# Designing a minibinder for integration host factor subunit beta

How does a small helical protein cover a broad, greasy surface that also carries charges of both signs? That is the problem posed by this site on integration host factor subunit beta, from Bacteria division WOR-3. Nonpolar side chains run across its helices and strands, with lysines, arginines and carboxylates among them.

Target sequence: MTITKADLVEKVTRLVAPNITKRDVARIVQMLIDEVCQTLRDGNRIEIRGFGVMNTKLRKPKVARNPKTKEPVNIPPRRVPVFKASRLLKKSLMKKGI

Starting binder, with 80 residues and four helices: MTFEELGEKLFNAALEKYPEEEAYKLLGVIFKEMGKFLAKNPNFPLAKELRKFFSKEEIKEVFDEEGKVFEEKLEELENQ

Here is the predicted structure of the unmutated complex.
Amino acid sequence: MTITKADLVEKVTRLVAPNITKRDVARIVQMLIDEVCQTLRDGNRIEIRGFGVMNTKLRKPKVARNPKTKEPVNIPPRRVPVFKASRLLKKSLMKKGI
Amino acid sequence: MTFEELGEKLFNAALEKYPEEEAYKLLGVIFKEMGKFLAKNPNFPLAKELRKFFSKEEIKEVFDEEGKVFEEKLEELENQ
């Protein structure tokens, strides 16, 4: 069962109705998609506050305790800056009381 | 490029046609709904690229967090 890009645009349009047109919603959604995809495909990096840097470079410490897993070593080191992993870890632990 | 810079670029594009209040609302909704969309559509090109480095849950959380930035700005504006 697949939700299409058109379904996404329709839902966003309903949530911001009546002040913003579907055409303009679609334009902004497409800009987001194009910008991130192009940046990653060109080998550039995207830094995400609270999460880390997304780029093609990799391999460093296992510090990223993914919010969902506590396993530090089940695969090769992932690209996760310490500061961003800490925020994601905090959010995951909130549902457990930490 | 940072996600903050991405968000700013998209926000400025919305401001070309809409007042600040509507632009904040749009960006908050777009990022939040995009996170859900990418989690449910692993074969979508953007989802495939992001999954090279992050789980679907991490991707959703990243987009949710950016959406919250805009939601908070809208609330600040509405609180006078």
């Amino acid at each position: 069962m697949t939700i299409t890009k058109a379904d996404l645009v329709e839902k966003v349009t309903r949530l911001v109705a009546p002040n913003i047109t579907k055409r303009d919603v679609a334009r902004i959604v497409q800009m987001l998609i194009d910008e991130v995809c192009q940046t990653l495909r060109d080998g550039n990096r995207i830094e995400i506050r609270g999460f880390g840097v997304m780029n093609t470079k990799l391999r460093k410490p296992k510090v990223a305790r993914n919010p969902k897993t506590k396993e530090p070593v089940n695969i090769p080191p992932r690209r996760v800056p310490v500061f961003k992993a800490s925020r994601l870890l905090k959010k995951s632990l909130m549902k457990k009381g930490i | 490029m940072t996600f903050e810079e991405l968000g700013e670029k998209l926000f400025n594009a919305a401001l070309e046609k809409y007042p600040e209040e509507e632009a904040y609302k749009l960006l908050g909704v777009i990022f939040k709904e995009m996170g859900k969309f990418l989690a449910k559509n692993p074969n979508f090109p953007l989802a495939k690229e992001l999954r090279k480095f992050f789980s679907k849950e991490e991707i959703k959380e990243v987009f949710d967090e950016e959406g919250k930035v805009f939601e908070e700005k809208l609330e600040e504006l509405e609180n006078q």

All structures and outcomes here are predictions, with no measured affinities behind them. Each round applies script-chosen substitutions to the parent, meaning the best binder so far, and is judged against it.

## Round 1: glutamate 4 to aspartate, glutamate 20 to lysine, glutamate 58 to leucine

This variant ranks far worse and is dropped. Binder Leu58 reaches target Pro81, whereas Glu58 has no stable partner, and neither Asp4 nor Lys20 engages. The binder also shifts, separating its Phe3 from target Ile46 and its Leu46 from target Val36. Those losses may outweigh the new packing, but no single substitution can be blamed.

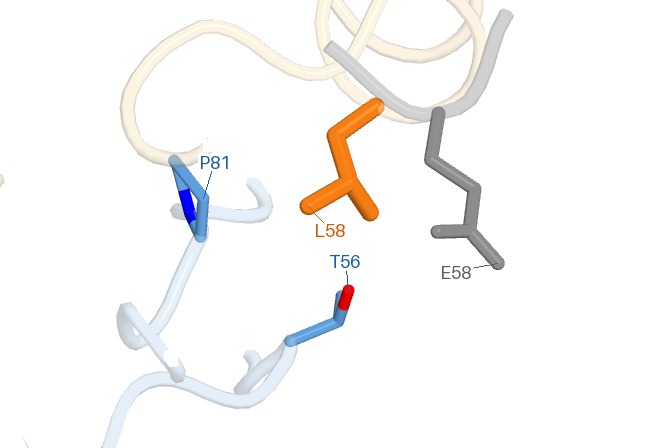
Glutamate 58 to leucine with target Thr56 and Pro81, parent overlaid on the new pose (old side chain gray, new orange, target residues blue). Dashes in these pictures mark polar contacts in a single prediction; the text follows the consensus of the predictions, so the two can differ.

## Round 2: leucine 27 to methionine, proline 45 to glutamate, glutamate 65 to glutamine

The ranking hardly moves, so the parent stays. Binder Met27 touches target Ile28, which the leucine does not, while positions 45 and 65 remain uninvolved. The added nonpolar contact brings no evident net benefit.

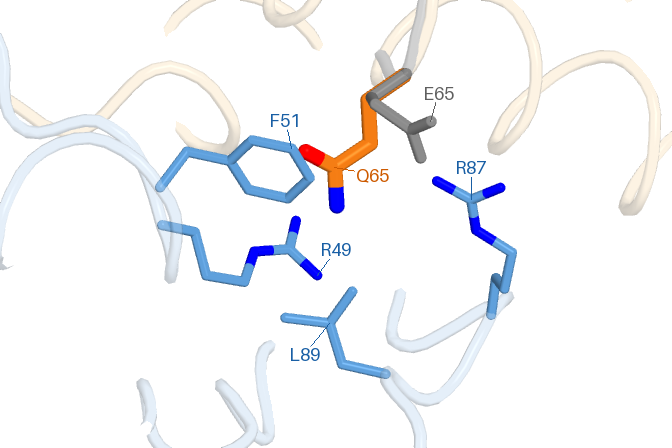
Glutamate 65 to glutamine with target Arg49, Phe51, Arg87 and Leu89, parent overlaid on the new pose.

## Round 3: glutamate 33 to arginine, phenylalanine 37 to tryptophan, leucine 46 to isoleucine

Together these rank about level with the parent and are not kept. In binder helix 2, Trp37 covers more surface than phenylalanine and hydrogen-bonds to the backbone of target Ile3 and Thr4. Arg33, however, replaces a salt bridge to target Lys11 with two neighboring positive charges. Binder Ile46 keeps the leucine's partners despite a shifted pose. Gain and penalty plausibly cancel.

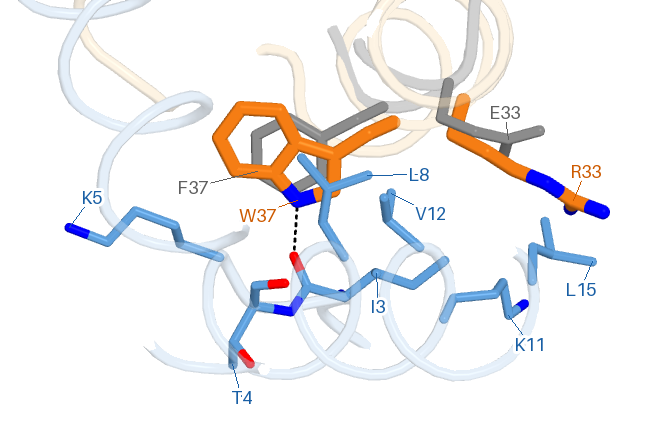
Phenylalanine 37 to tryptophan and glutamate 33 to arginine with target Ile3, Thr4, Leu8 and Lys11.

## Round 4: phenylalanine 54 to methionine, glutamate 58 to leucine

The pair ranks much lower, leaving the parent in place. Binder Met54, in the loop before helix 4, finds target Ile48 and Leu93 where Phe54 has no lasting contact; Leu58 finds nothing. As the binder repositions, its Val62 and Phe63 leave target Ile48 and Leu32, suggesting that helix 4 is unseated.

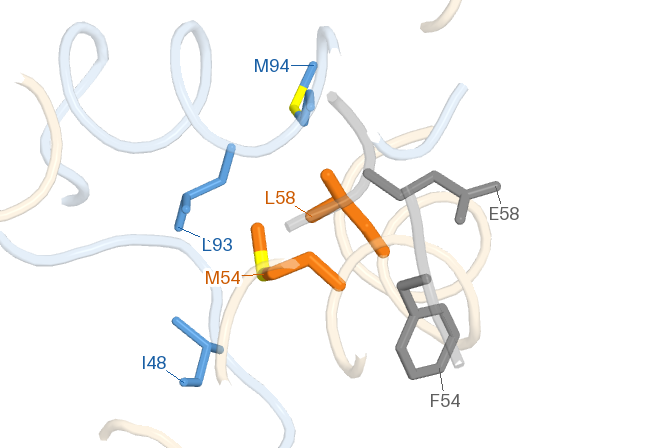
Phenylalanine 54 to methionine and glutamate 58 to leucine with target Ile48, Leu93 and Met94, parent overlaid on the new pose.

## Round 5: tyrosine 18 to glutamate, glutamate 22 to alanine

This design ranks far worse and is discarded. It cannot be placed reliably, so only the parent offers clues. There, binder loop residue Tyr18 rests on target Ile20 and hydrogen-bonds to Asp24 and the Thr21 backbone, while binder Glu22 hydrogen-bonds to target Asn19. The substitutions probably dismantle this network and bring a negative charge near Asp24.

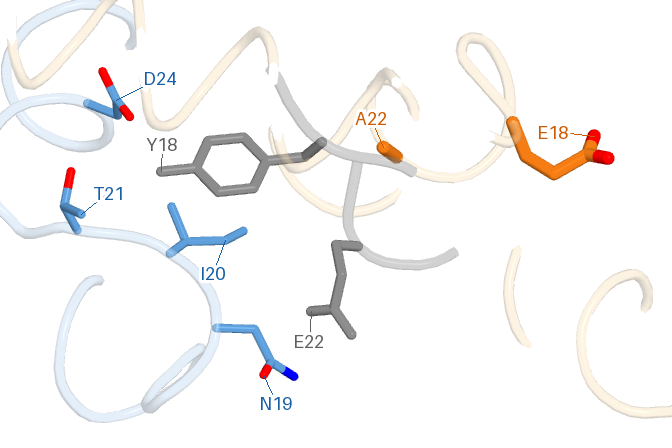
Tyrosine 18 to glutamate and glutamate 22 to alanine, overlaid on the parent's pose, with target Asn19, Ile20, Thr21 and Asp24.

## Round 6: methionine 34 to leucine, phenylalanine 44 to serine, phenylalanine 54 to leucine

The result is roughly a tie, and the parent stands. Binder Leu34 keeps target Leu32 but gives up Leu8 and Ile33, and Ser44 loses the ring's contacts with target Lys5 and Ile33. Binder Leu54 gains the target's Met54. Either that compensates, or the lost packing matters little.

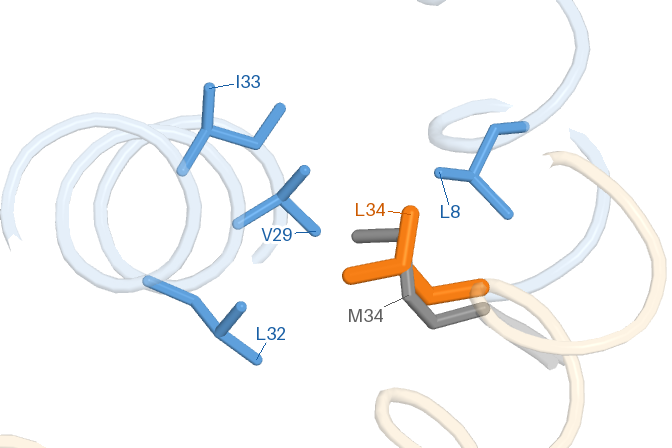
Methionine 34 to leucine with target Leu8, Val29, Leu32 and Ile33.

## Round 7: alanine 13 to tryptophan, tyrosine 18 to isoleucine, glutamate 65 to glutamine

These substitutions rank lower and go no further. In a shifted pose, binder Trp13 on helix 1 extends beyond target Met31 to Arg27 and Ile28, and Gln65 meets target Phe51. Ile18 still touches target Ile20 but has no hydroxyl for hydrogen bonding, and binder Lys17 stops packing against target Asp24. Extra bulk apparently fails to make up for the lost polar contacts.

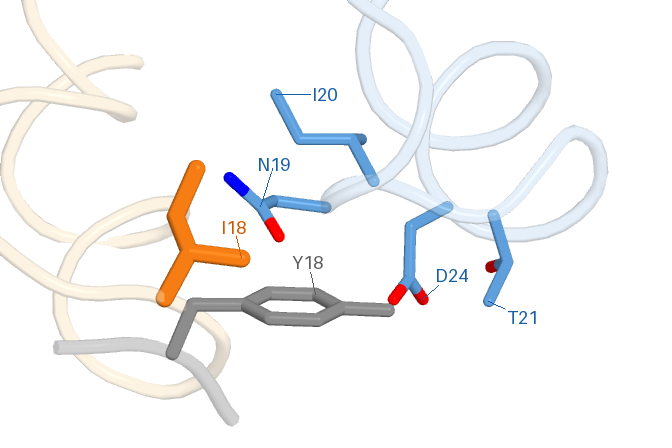
Tyrosine 18 to isoleucine with target Asn19, Ile20, Thr21 and Asp24.

## Round 8: tyrosine 18 to histidine, glutamate 58 to methionine

The variant ranks far below the parent, which is retained. Its placement is too uncertain to read contacts from. Histidine can hydrogen-bond but is shorter than tyrosine, so it may not reach target Thr21 and Asp24. Binder Met58 could also contribute.

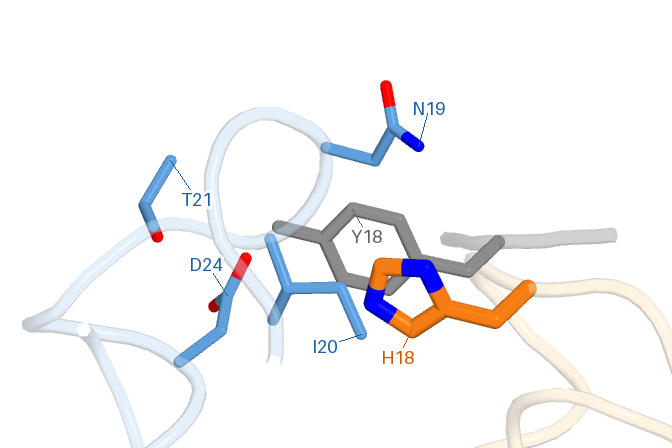
Tyrosine 18 to histidine, overlaid on the parent's pose, with target Asn19, Ile20, Thr21 and Asp24.

## Round 9: lysine 25 to glutamate, glutamate 58 to alanine, glutamate 61 to glutamine

A far lower rank rules this set out. Binder Lys25, in helix 2, lies against target Val16, presumably through its long hydrocarbon stem, whereas Glu25 only grazes target Leu15 and Pro81. Positions 58 and 61 hold no partner before or after. The binder moves, gaining some contacts but breaking the backbone hydrogen bond from its Phe3 to target Glu47, which may be costly.

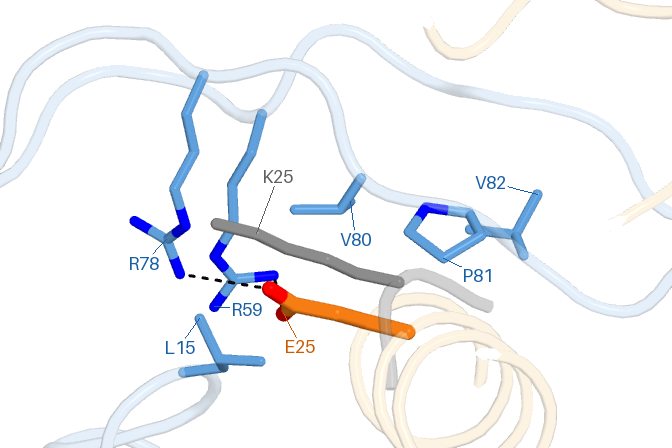
Lysine 25 to glutamate with target Leu15, Arg59, Arg78 and Pro81, parent overlaid on the new pose.

## Round 10: glutamate 4 to aspartate, proline 45 to glutamate, phenylalanine 54 to methionine

This combination ranks better and becomes the parent. In binder helix 1, Asp4 forms a salt bridge with target Arg49, which Glu4 merely brushes. Two previously idle positions join in: Glu45 in helix 3 meets target Cys37, and binder Met54 settles against target Phe51 and Met54. Binder Phe53 also gains target Met54 and Pro81.

Flexible methionine may fit these nonpolar strands better than a rigid ring. Still, each substitution has already appeared in a level or losing variant, so the credit belongs to the set.

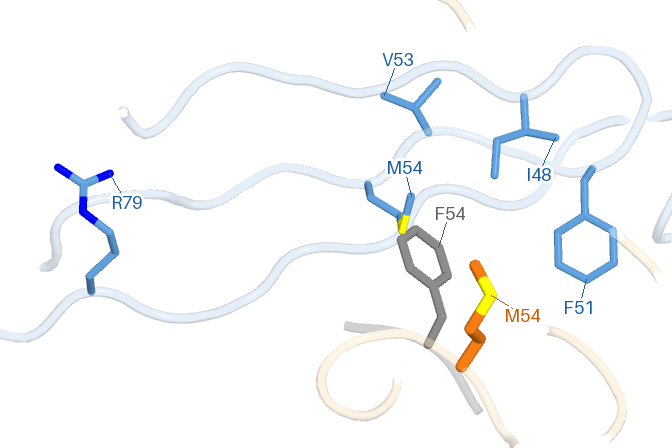
Phenylalanine 54 to methionine with target Ile48, Phe51, Val53 and Met54.

## Round 11: glutamate 45 to tryptophan, lysine 52 to arginine, phenylalanine 53 to leucine

Against the new parent, this helix 3 variant ranks far worse and is set aside. Binder Phe53 spans target Leu40, Met54, Pro81 and Val82, but Leu53 ends up at target Cys37. Arg52 loses a faint contact with target Pro81, and Trp45 hydrogen-bonds to the target's Ile3 backbone. The altered pose also costs binder Met1 and Thr2 some packing, so the damage seems to spread beyond the substituted helix.

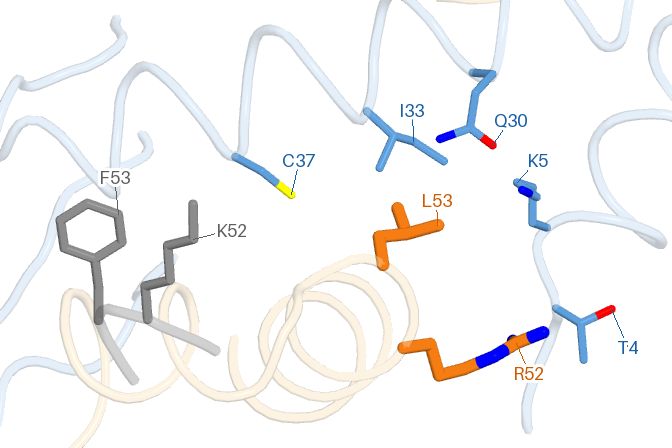
Phenylalanine 53 to leucine and lysine 52 to arginine with target Lys5, Ile33 and Cys37, parent overlaid on the new pose.

## Round 12: glutamate 58 to leucine, glutamate 65 to glutamine

The design ranks higher, and both substitutions carry forward. Binder Glu58 touches only target Phe51, while Leu58 gathers Phe51, Phe83 and Leu89. Binder Gln65 and Glu61 now lean on Phe51 too, and binder Met54 reaches target Phe83.

Removing two charges from helix 4 probably makes this greasy patch easier to bury. Leu58 misses the patch in rounds 1 and 4, so its value appears to depend on the surrounding sequence and pose.

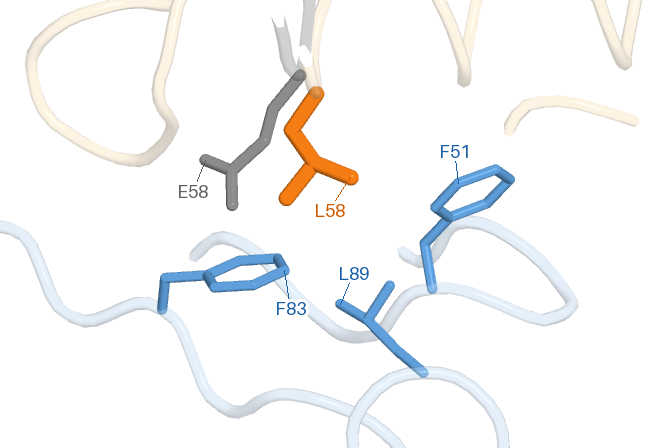
Glutamate 58 to leucine with target Phe51, Phe83 and Leu89.

## Round 13: methionine 1 to alanine, lysine 17 to valine

These two rank much worse and are rejected. Binder Met1 lies across target Glu35, Val36, Thr39 and Ile46, with backbone hydrogen bonds to Arg45 and Glu47; alanine makes only glancing contact. In helix 1, Val17 cannot reproduce the lysine's salt bridge to target Asp24. Either loss could explain the fall.

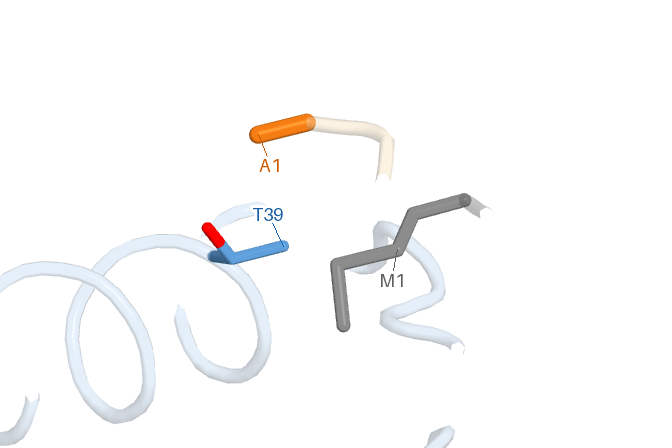
Methionine 1 to alanine with target Thr39, parent overlaid on the new pose.

## Round 14: leucine 10 to phenylalanine, phenylalanine 53 to glutamine

The parent holds, as this pair ranks far lower. No dependable complex emerges. In the parent, Leu10 on helix 1 fits among target Ile28, Met31 and Leu32, where a ring might be crowded. Polar glutamine is also likely a poor replacement for Phe53 against target Leu40, Met54 and Val82.

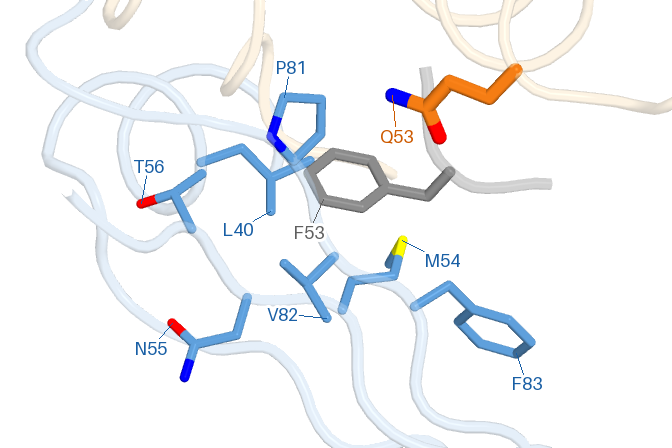
Phenylalanine 53 to glutamine, overlaid on the parent's pose, with target Leu40, Met54, Asn55, Pro81 and Val82.

## Round 15: alanine 14 to proline, tyrosine 18 to glutamine

This variant ranks far worse and is not adopted. With no trustworthy pose, the explanation is tentative. Binder Ala14 scarcely reaches target Ile28, but proline lacks a backbone NH and may distort helix 1. Glutamine probably cannot match the tyrosine's combination of ring packing and hydrogen bonds.

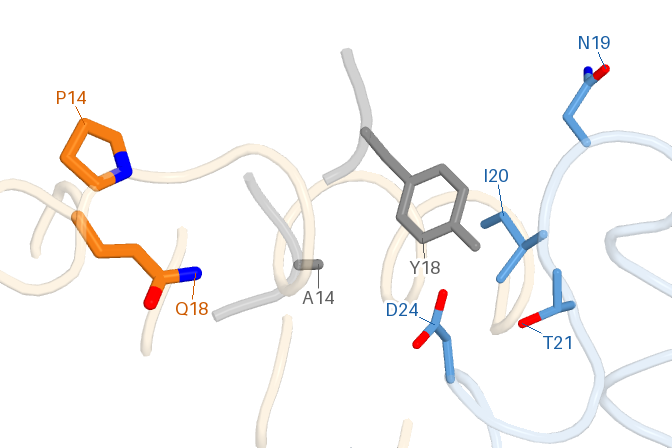
Tyrosine 18 to glutamine and alanine 14 to proline, overlaid on the parent's pose, with target Asn19, Ile20, Thr21 and Asp24.

## Round 16: lysine 9 to glutamate, phenylalanine 63 to leucine

With these changes the binder ranks much lower, so the parent remains. On helix 1, the salt bridge from Lys9 to target Glu35 gives way to two adjacent carboxylates. On helix 4, the smaller Leu63 loses target Leu32, and the pose changes. Repulsion and lost packing may both contribute.

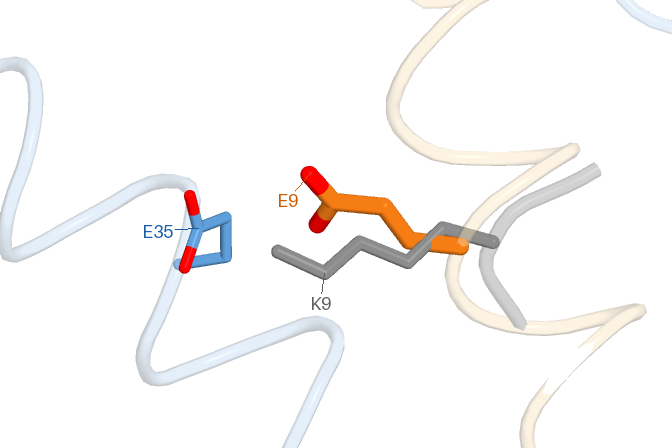
Lysine 9 to glutamate with target Glu35, parent overlaid on the new pose.

## The resulting design

The best design comes from round 12 and ranks far better than the start, with a confidently predicted interface. It carries glutamate 4 to aspartate, proline 45 to glutamate, phenylalanine 54 to methionine, glutamate 58 to leucine and glutamate 65 to glutamine.

Final sequence: MTFDELGEKLFNAALEKYPEEEAYKLLGVIFKEMGKFLAKNPNFELAKELRKFMSKELIKEVFDQEGKVFEEKLEELENQ

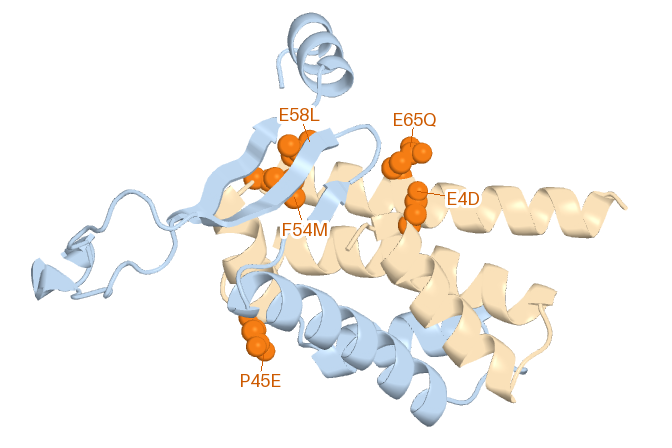
The whole final complex, target pale blue and binder pale orange, with side chains that differ from the start as orange spheres.

## What this target wants

The predictions favor broad nonpolar coverage, although no substitution is tested alone. Binder Phe53, Met54 and Leu58 cover the target's strands around Phe51, Met54, Pro81 and Phe83, with neutral Gln65 alongside. Binder Leu10, Val29, Ile30 and Phe63 cover the target's helices, while Met1 and Phe3 combine packing with backbone hydrogen bonds around target Glu47.

They also favor matched polar partners: binder Asp4 with target Arg49, Lys9 with Glu35, Lys17 with Asp24, and Glu45 with Arg41. Tyrosine is preferred at binder position 18, since every variant replacing it ranks lower. Binder positions 33, 34, 37, 44 and 46 look more tolerant in the combinations tried.

The modelled results argue against shrinking binder Met1 or Phe53, putting proline in helix 1, or facing target Glu35 with an acid. Above all, they favor new contacts that leave the existing pose intact.